Q: A proline sits on a target loop, between the helix and strand residues that this antibody Fv faces. The target is a DUF721 domain-containing protein from Terriglobus, possibly just one domain of it.

Target sequence: MQTMRDLLRSVLGDSLSALPPVERLAAAWPVAAGSSIAVHSLVARLEGTVVTVHVADRAWLQQLRSMTPQLRGELSRIARVPLTDILFEYSHD

Starting Fv: VH: EVQLQQSGAELVRAGSSVKMSCKASGYTFTSGNMNWVKQRPGQGLEWIGYILTLSDYTKYNEKFKGKTTLTVDKSSSTAYMQLRSLTSEDSAVYFCARIDVDDDGDLNVYWGQGTTLTVSS VL: DIQMTQTTSSLSASLGDRVTISCRASQDVDNYLNWYQQKPDGTVKLLIYYASSLGSGVPSRFSGSGSGTDYSLTISNLEQEDIATYFCQQTYNYPFTFGGGTKLEIK

Predicted complex (target, then binder):
């Protein structure tokens, strides 16, 4: 399981390398955050090393903000884009 | 060529305010984040905060909240830092530093030359 | 706040030497560790980001290593232009914090 996840991260990173950084992040987000979070959120924009994620369910905001270091690290690793922050913003669908 | 040109040295009285600038050239100003860093003589570096140059979102080190206001003027590609209620503890060199990710996903950090602030009693 | 410690405040070495500068974090920073060079005239530039990635235009004689709480900057084949102070910085969690610096002098 851990070996397969490591392989998926590597294969996804290689496949994404031709995309612009914000598109790499958008494609990597479901893998980094997992399906429970990903169905309620999307990568909106990248400003330098700060990525903004729109969240459709306000109930998730506080928890997501508390998980920022871990989510940022995983997202950055998968997308191969250096990140210093994730900003979570509430946004209706 | 990316360049950050900071405003000149300042000598100001304690209790007053000062606003220093960081003018950017050689890249799209609205595509990155602008950081500010304080360096006191014989001391380490302190991160003050950043401003996103497109959305104007700011994040501050809690130590500098209330002391510092970061702003941008997109039409002149200039970032500003205002320091208020100055004391001798605010005497330092202040740097701006732009952080970017290029199209290859590599990190680039560009530093201004620094602005020396001296606060007199 | 995450404390960053550079235990060696100054270091003296000869041209052509290999030098290693250490940086320790008070907690795991997951390779979110940068190295900066500040020349005597005050100018600063990025050398290394994400613990081991070389900054743009930086000579390959600079390298970074480490993980967790322990990180190092290595300069191979030391040159006169390497006279500077070297700072580590963590970007794992706010506020981003710097080490105290290591001043490198050439004998």
């Amino acid at each position: 399981m851990q070996t397969m996840r490591d392989l998926l991260r590597s294969v996804l990173g290689d496949s994404l390398s031709a995309l612009p950084p914000v598109e790499r992040l958008a494609a990597a987000w479901p893998v980094a955050a997992g399906s429970s979070i990903a169905v309620h959120s999307l990568v909106a924009r990248l400003e330098g090393t700060v990525v903004t994620v729109h969240v459709a369910d306000r109930a998730w905001l506080q928890q997501l903000r508390s998980m920022t270091p871990q989510l940022r690290g995983e997202l950055s690793r998968i997308a191969r884009v250096p990140l210093t922050d994730i900003l979570f913003e509430y946004s209706h669908d | 060529e990316v360049q950050l040109q900071q405003s000149g040295a300042e000598l100001v009285r304690a209790g007053s305010s000062v606003k220093m600038s960081c003018k950017a050239s050689g890249y799209t100003f609205t595509s990155g984040n602008m950081n500010w860093v304080k360096q006191r003589p014989g001391q380490g570096l302190e991160w003050i905060g950043y401003i996103l140059t497109l959305s104007d979102y700011t994040k501050y080190n809690e130590k500098f909240k209330g002391k510092t206001t970061l702003t941008v003027d997109k039409s002149s590609s200039t970032a500003y830092m205002q320091l208020r209620s100055l004391t001798s503890e605010d005497s330092a060199v202040y740097f701006c530093a732009r952080i970017d990710v290029d199209d290859d996903g590599d990190l680039n950090v560009y530093w201004g030359q620094g602005t020396t602030l001296t606060v007199s009693s | 706040d995450i404390q960053m410690t550079q235990t060696t405040s100054s270091l003296s070495a000869s041209l052509g030497d290999r030098v290693t500068i250490s940086c320790r974090a008070s907690q795991d920073v997951d390779n979110y560790l940068n190295w900066y060079q500040q020349k005597p005239d005050g100018t600063v530039k990025l050398l290394i980001y994400y613990a081991s990635s070389l900054g743009s235009g930086v000579p390959s004689r600079f390298s970074g290593s480490g993980s967790g709480t322990d990180y190092s900057l290595t300069i191979s084949n030391l040159e006169q232009e390497d006279i500077a102070t070297y700072f580590c910085q963590q970007t794992y969690n706010y506020p981003f914090t710097f080490g105290g610096g290591t001043k490198l002098e050439i004998k």

How do the two meet?

A: The structures are models, and each effect on binding comes from calculation rather than experiment. H: and L: mark the binder's heavy and light chains, each numbered sequentially, and target residues have no prefix. That proline, P82, lies against CDR-H3. CDR-H1 reaches G48, CDR-H2 covers the strand residues E47, V50 and L87, and the light chain meets R72 and D85. Each step is compared with the baseline, the best design so far.

Q: The first step is H:Y57K, in CDR-H2, where the tyrosine rests on L87. Is predicted binding worse or better?

A: Better, and this becomes the baseline. The lysine forms a salt bridge with E89, and H:L54 gains packing on E47. A long, positive side chain probably suits this spot because it can reach the nearby acid.

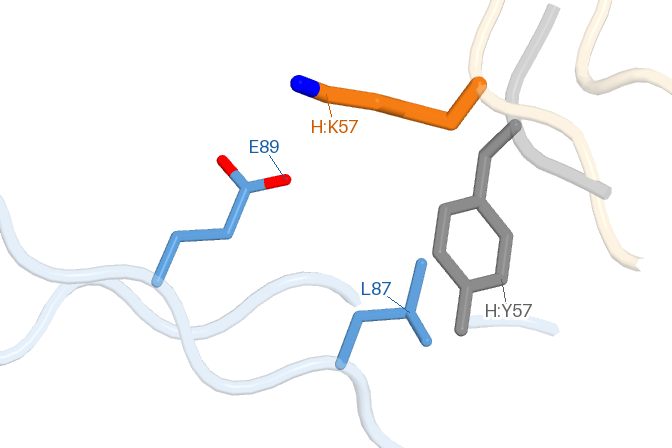
H:Y57K near L87 and E89, with the old side chain in gray, the new one in orange and target residues in blue. These views use one predicted model apiece and draw its polar contacts as dashes; the text goes by what most predictions agree on, which may be fewer bonds.

Q: H:V101 in CDR-H3 packs against P21, T49 and P82. With H:V101I, is the modelled complex more or less stable?

A: Less stable. Isoleucine keeps those contacts and adds G48 and V81, so touching more residues is not enough. The extra carbon may crowd a space that valine already fills.

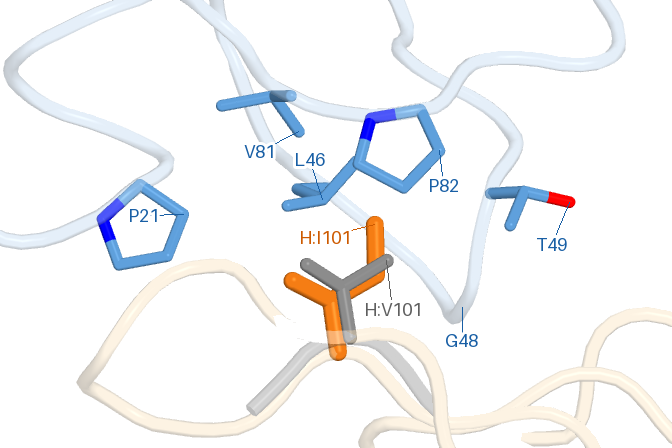
H:V101I with P21, G48, T49, V81 and P82.

Q: H:G105, in the same loop, only grazes R24, R80 and P82. What is the expected consequence of H:G105S?

A: Reduced binding, although the serine hydrogen-bonds to R24 and packs on V81. The loop may depend on glycine's backbone freedom or its lack of a side chain.

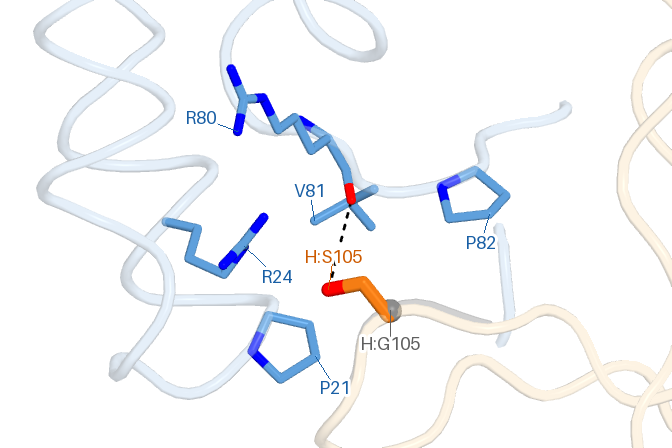
H:G105S with R24, R80, V81 and P82.

Q: H:L107, also in CDR-H3, lies on P82. Does H:L107R make predicted binding worse or better?

A: Much worse. No reliable pose emerges, so there are no new contacts to describe. A long, charged side chain is probably a poor substitute for leucine against a nonpolar proline ring.

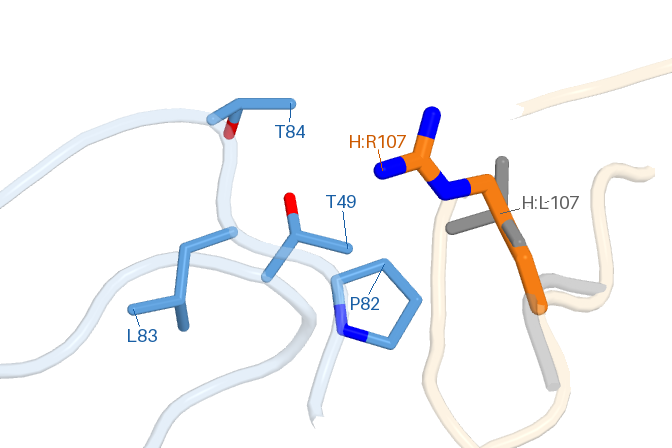
H:L107R with T49, P82, L83 and T84.

Q: If H:L107V replaces that leucine on P82, is the modelled complex more or less stable?

A: Far less stable. Valine still touches P82, but H:V101 loses its own packing there. Being hydrophobic seems insufficient: leucine's reach and shape may help seat the loop around the proline.

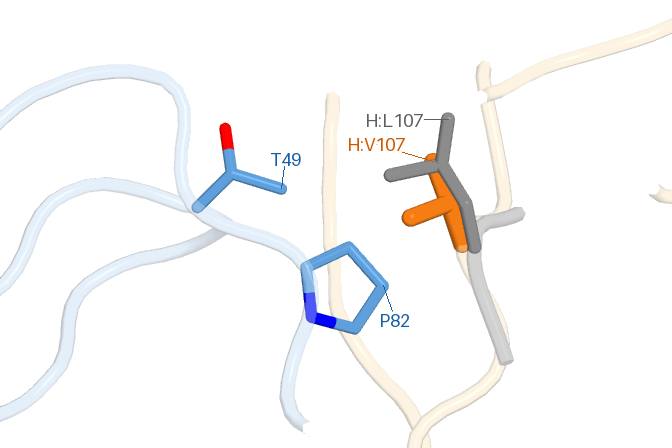
H:L107V with T49 and P82.

Q: Next is H:N33Y/L52Y. The CDR-H1 asparagine skims E47 through V50, and the CDR-H2 leucine packs on E47 and V50. What is the predicted effect?

A: Greatly reduced binding, with no dependable pose. Two aromatic rings may be too bulky for this stretch of the target, but this step cannot separate their effects.

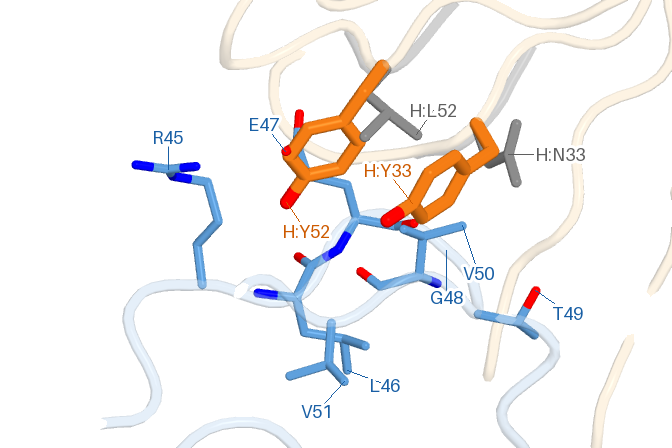
H:N33Y/L52Y laid onto the earlier design's pose, near E47, G48, T49 and V50.

Q: H:D104 in CDR-H3 has only slight contact with R24 in the baseline. Is predicted binding worse or better with H:D104Y?

A: Neither; it is about the same, and the baseline keeps aspartate. The tyrosine variant has a backbone hydrogen bond to R24. Such a bond needs no particular side chain, which may explain the tolerance.

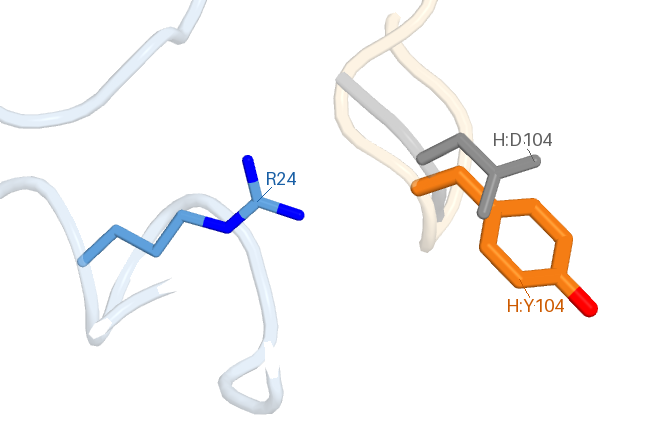
H:D104Y beside R24.

Q: H:G32 in CDR-H1 brushes E47 and G48. Does H:G32A leave the modelled complex more or less stable?

A: More stable, so it joins the baseline. Alanine touches the same residues just as lightly, and H:V101 loses its packing on T49, so the contacts don't explain the gain. A small methyl group might steady the loop.

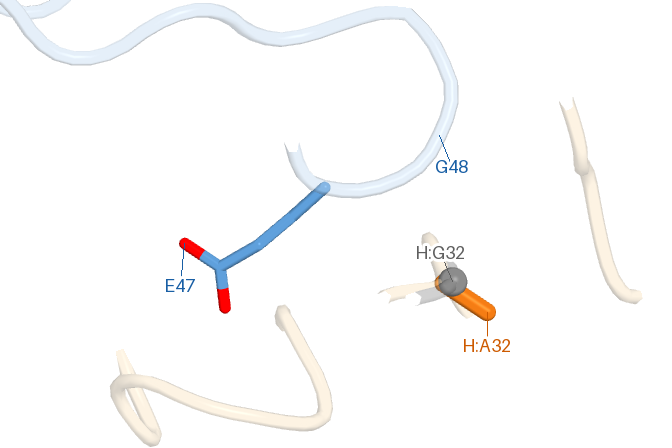
H:G32A with E47 and G48.

Q: Now H:N33S/I99V. The asparagine skims E47 through V50, and the CDR-H3 isoleucine now only grazes G48 and T49. What is the expected consequence?

A: Enhanced binding, and both substitutions are carried forward. Serine lightly touches just E47 and G48, while valine stays near G48 and T49. Smaller side chains may let this target loop settle more comfortably, though neither substitution can be credited alone.

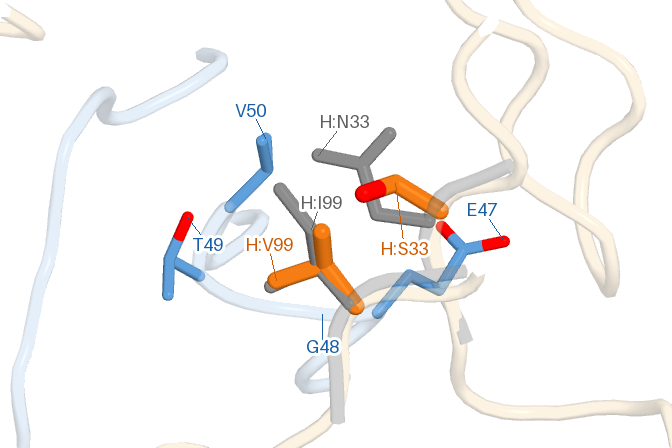
H:N33S/I99V with E47, G48, T49 and V50.

Q: H:G105 now brushes P21, R24 and R80 through P82. Is predicted binding worse or better with H:G105D?

A: Much worse. Aspartate forms a salt bridge with R24, and bonds to D85, R77 and R72 appear elsewhere. However, H:V101 stops packing on P21, and two backbone hydrogen bonds go: H:D103 to R24 and H:L54 to E47. As with serine, a side chain here probably disturbs the fit by more than its new bond repays.

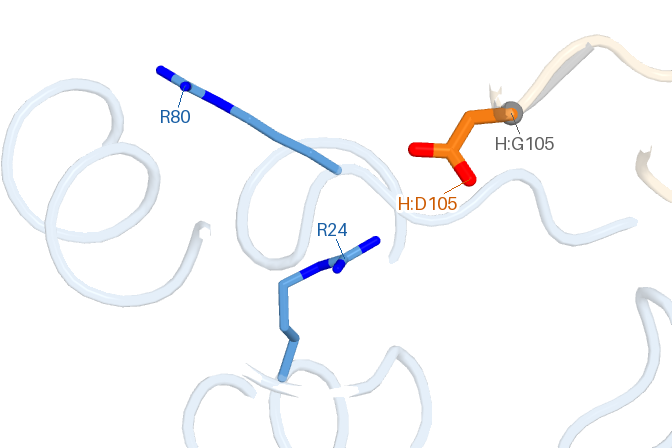
H:G105D near R24 and R80, with the old binder laid onto the new pose.

Q: Consider H:L52N/L:N93S. The leucine packs on E47 and V50, and the CDR-L3 asparagine hardly touches R72. Is the modelled complex more or less stable?

A: Far less stable, and no convincing pose is found. Losing the nonpolar cover on V50 is a plausible cause, but the light-chain substitution may contribute.

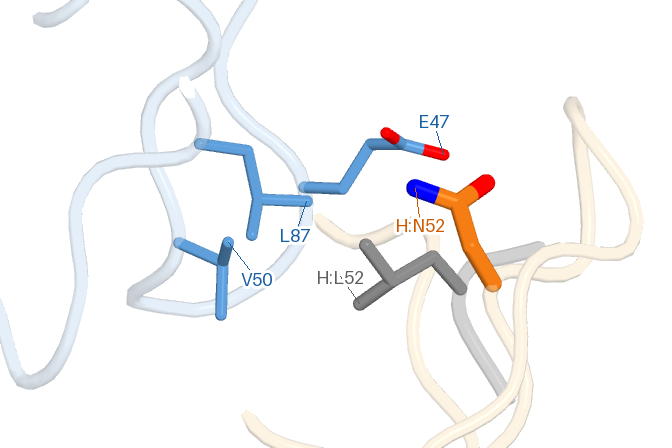
H:L52N laid onto the earlier design's pose, near E47, V50 and L87.

Q: What is predicted for H:L52Y alone, replacing the leucine on E47 and V50?

A: Sharply reduced binding, again without a reliable pose. This substitution is damaging even without a tyrosine at H:33. The ring probably cannot fit a space that suits leucine.

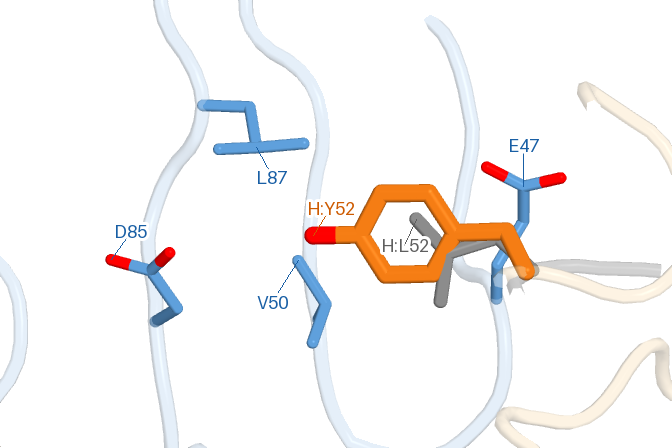
H:L52Y with E47, V50, D85 and L87.

Q: In H:S55T/G105D, the CDR-H2 serine hydrogen-bonds to E47 through both backbone and side chain, and the glycine lies lightly against R24 and its surroundings. Is predicted binding worse or better?

A: Much worse. Threonine keeps both bonds and adds packing on R45 and E47. Aspartate again pairs with R24, and H:D103 again loses its backbone bond there. H:G105D is very harmful alone, so threonine's own effect remains unclear.

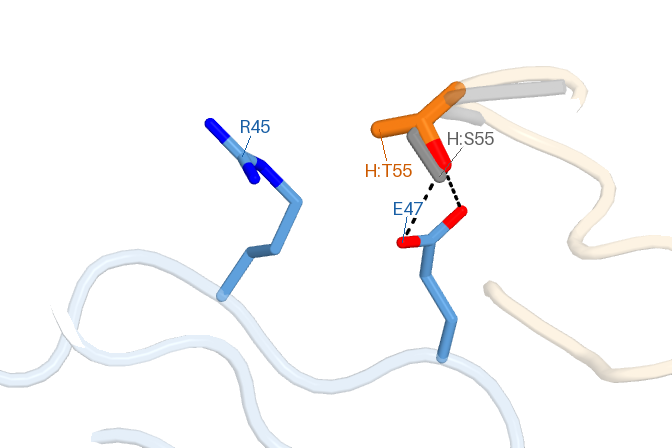
H:S55T with R45 and E47.

Q: H:L52I puts an isomer in place of the leucine on E47 and V50. Is the modelled complex more or less stable?

A: Far less stable. Isoleucine touches the same pair, and H:S31, H:Y50 and H:V99 gain contacts. Yet H:L54 and H:S55 both lose their backbone bonds to E47, and H:L54 its packing there too. Branching closer to the backbone may push CDR-H2 out of register, suggesting that leucine's exact shape matters.

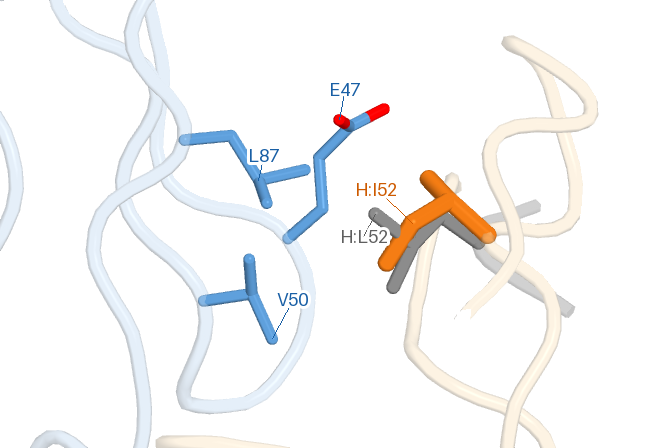
H:L52I with E47, V50 and L87.

Q: Take H:L54I/L:F96L. The CDR-H2 leucine packs on R45 and E47 and makes a backbone bond to E47, while the CDR-L3 phenylalanine just grazes T84. What is the expected consequence?

A: Reduced binding. Isoleucine holds E47 but no longer packs on R45, and the new light-chain leucine has no consistent target contact. L:Y94 shifts its hydrogen bond from D85 to T84, H:K59 pairs with D85, and H:D103 loses its bond to R24. Poorer packing at either position could be responsible.

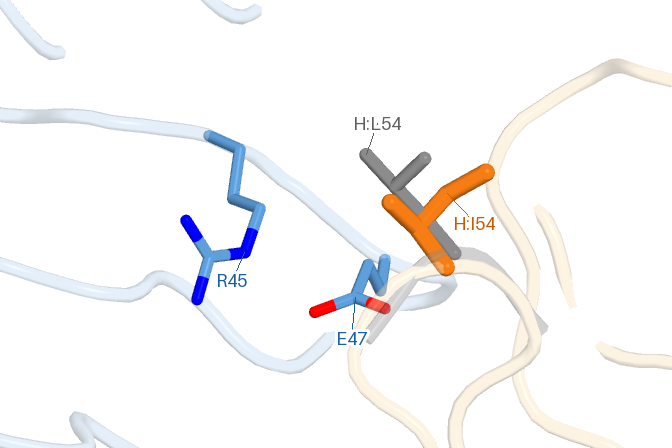
H:L54I with R45 and E47.

Q: In CDR-H1, H:S31 bonds backbone to backbone with G48, and H:A32 brushes E47 and G48. Is predicted binding worse or better with H:S31R/A32R?

A: Worse. Those contacts persist, but neither arginine forms a salt bridge with E47, and H:L107 loses its packing on P82. The added bulk may shift the binder, though the two effects cannot be separated.

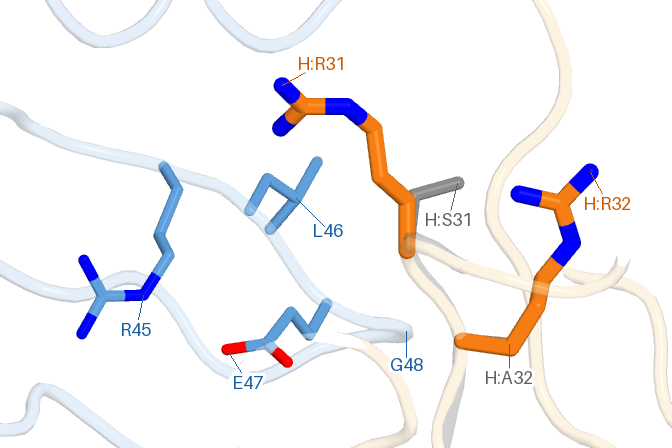
H:S31R/A32R with R45, L46, E47 and G48.

Q: Which design comes out best overall?

A: The one carrying H:G32A/N33S/Y57K/I99V. Its predicted binding is far better than the starting design's, and its interface is modelled with confidence.

Final Fv: VH: EVQLQQSGAELVRAGSSVKMSCKASGYTFTSASMNWVKQRPGQGLEWIGYILTLSDKTKYNEKFKGKTTLTVDKSSSTAYMQLRSLTSEDSAVYFCARVDVDDDGDLNVYWGQGTTLTVSS VL: DIQMTQTTSSLSASLGDRVTISCRASQDVDNYLNWYQQKPDGTVKLLIYYASSLGSGVPSRFSGSGSGTDYSLTISNLEQEDIATYFCQQTYNYPFTFGGGTKLEIK

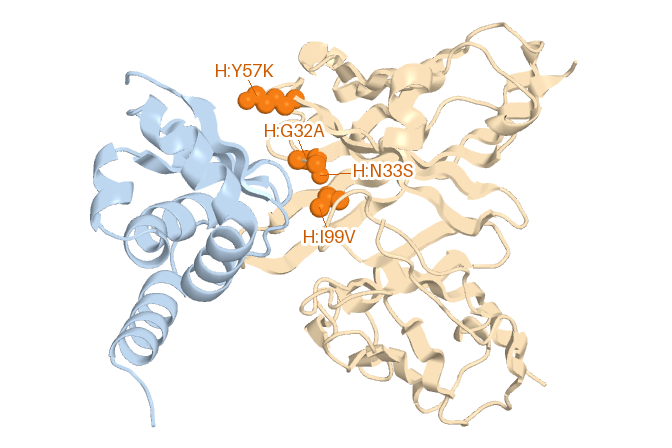
The whole final complex, with the target in pale blue, the binder in pale orange and the side chains that differ from the start as orange spheres.

Q: So what does this target want from a binder?

A: The predictions favor a close fit at two patches. Along the strand, they favor leucine at H:52 on E47 and V50, with H:L54 and H:S55 placed to make backbone bonds to E47. Lysine at H:57 reaches E89 and is favored despite lying near the positive R45. Around P82, they favor leucine at H:107, valine at H:101 and glycine at H:105, with the backbone of H:D103 and H:D104 bonding to R24.

Near G48, where H:S31 makes its backbone bond, small residues fare well: alanine at H:32, and serine at H:33 together with valine at H:99. L:Y32 and L:Y92 hold R72 and L:Y94 holds D85, though no step tests those three.

The predictions disfavor bulk near G48, swapping the leucines at H:52 or H:107 even for similar hydrophobic residues, and adding a side chain at H:105. A new contact or salt bridge seems to help only when the surrounding fit survives.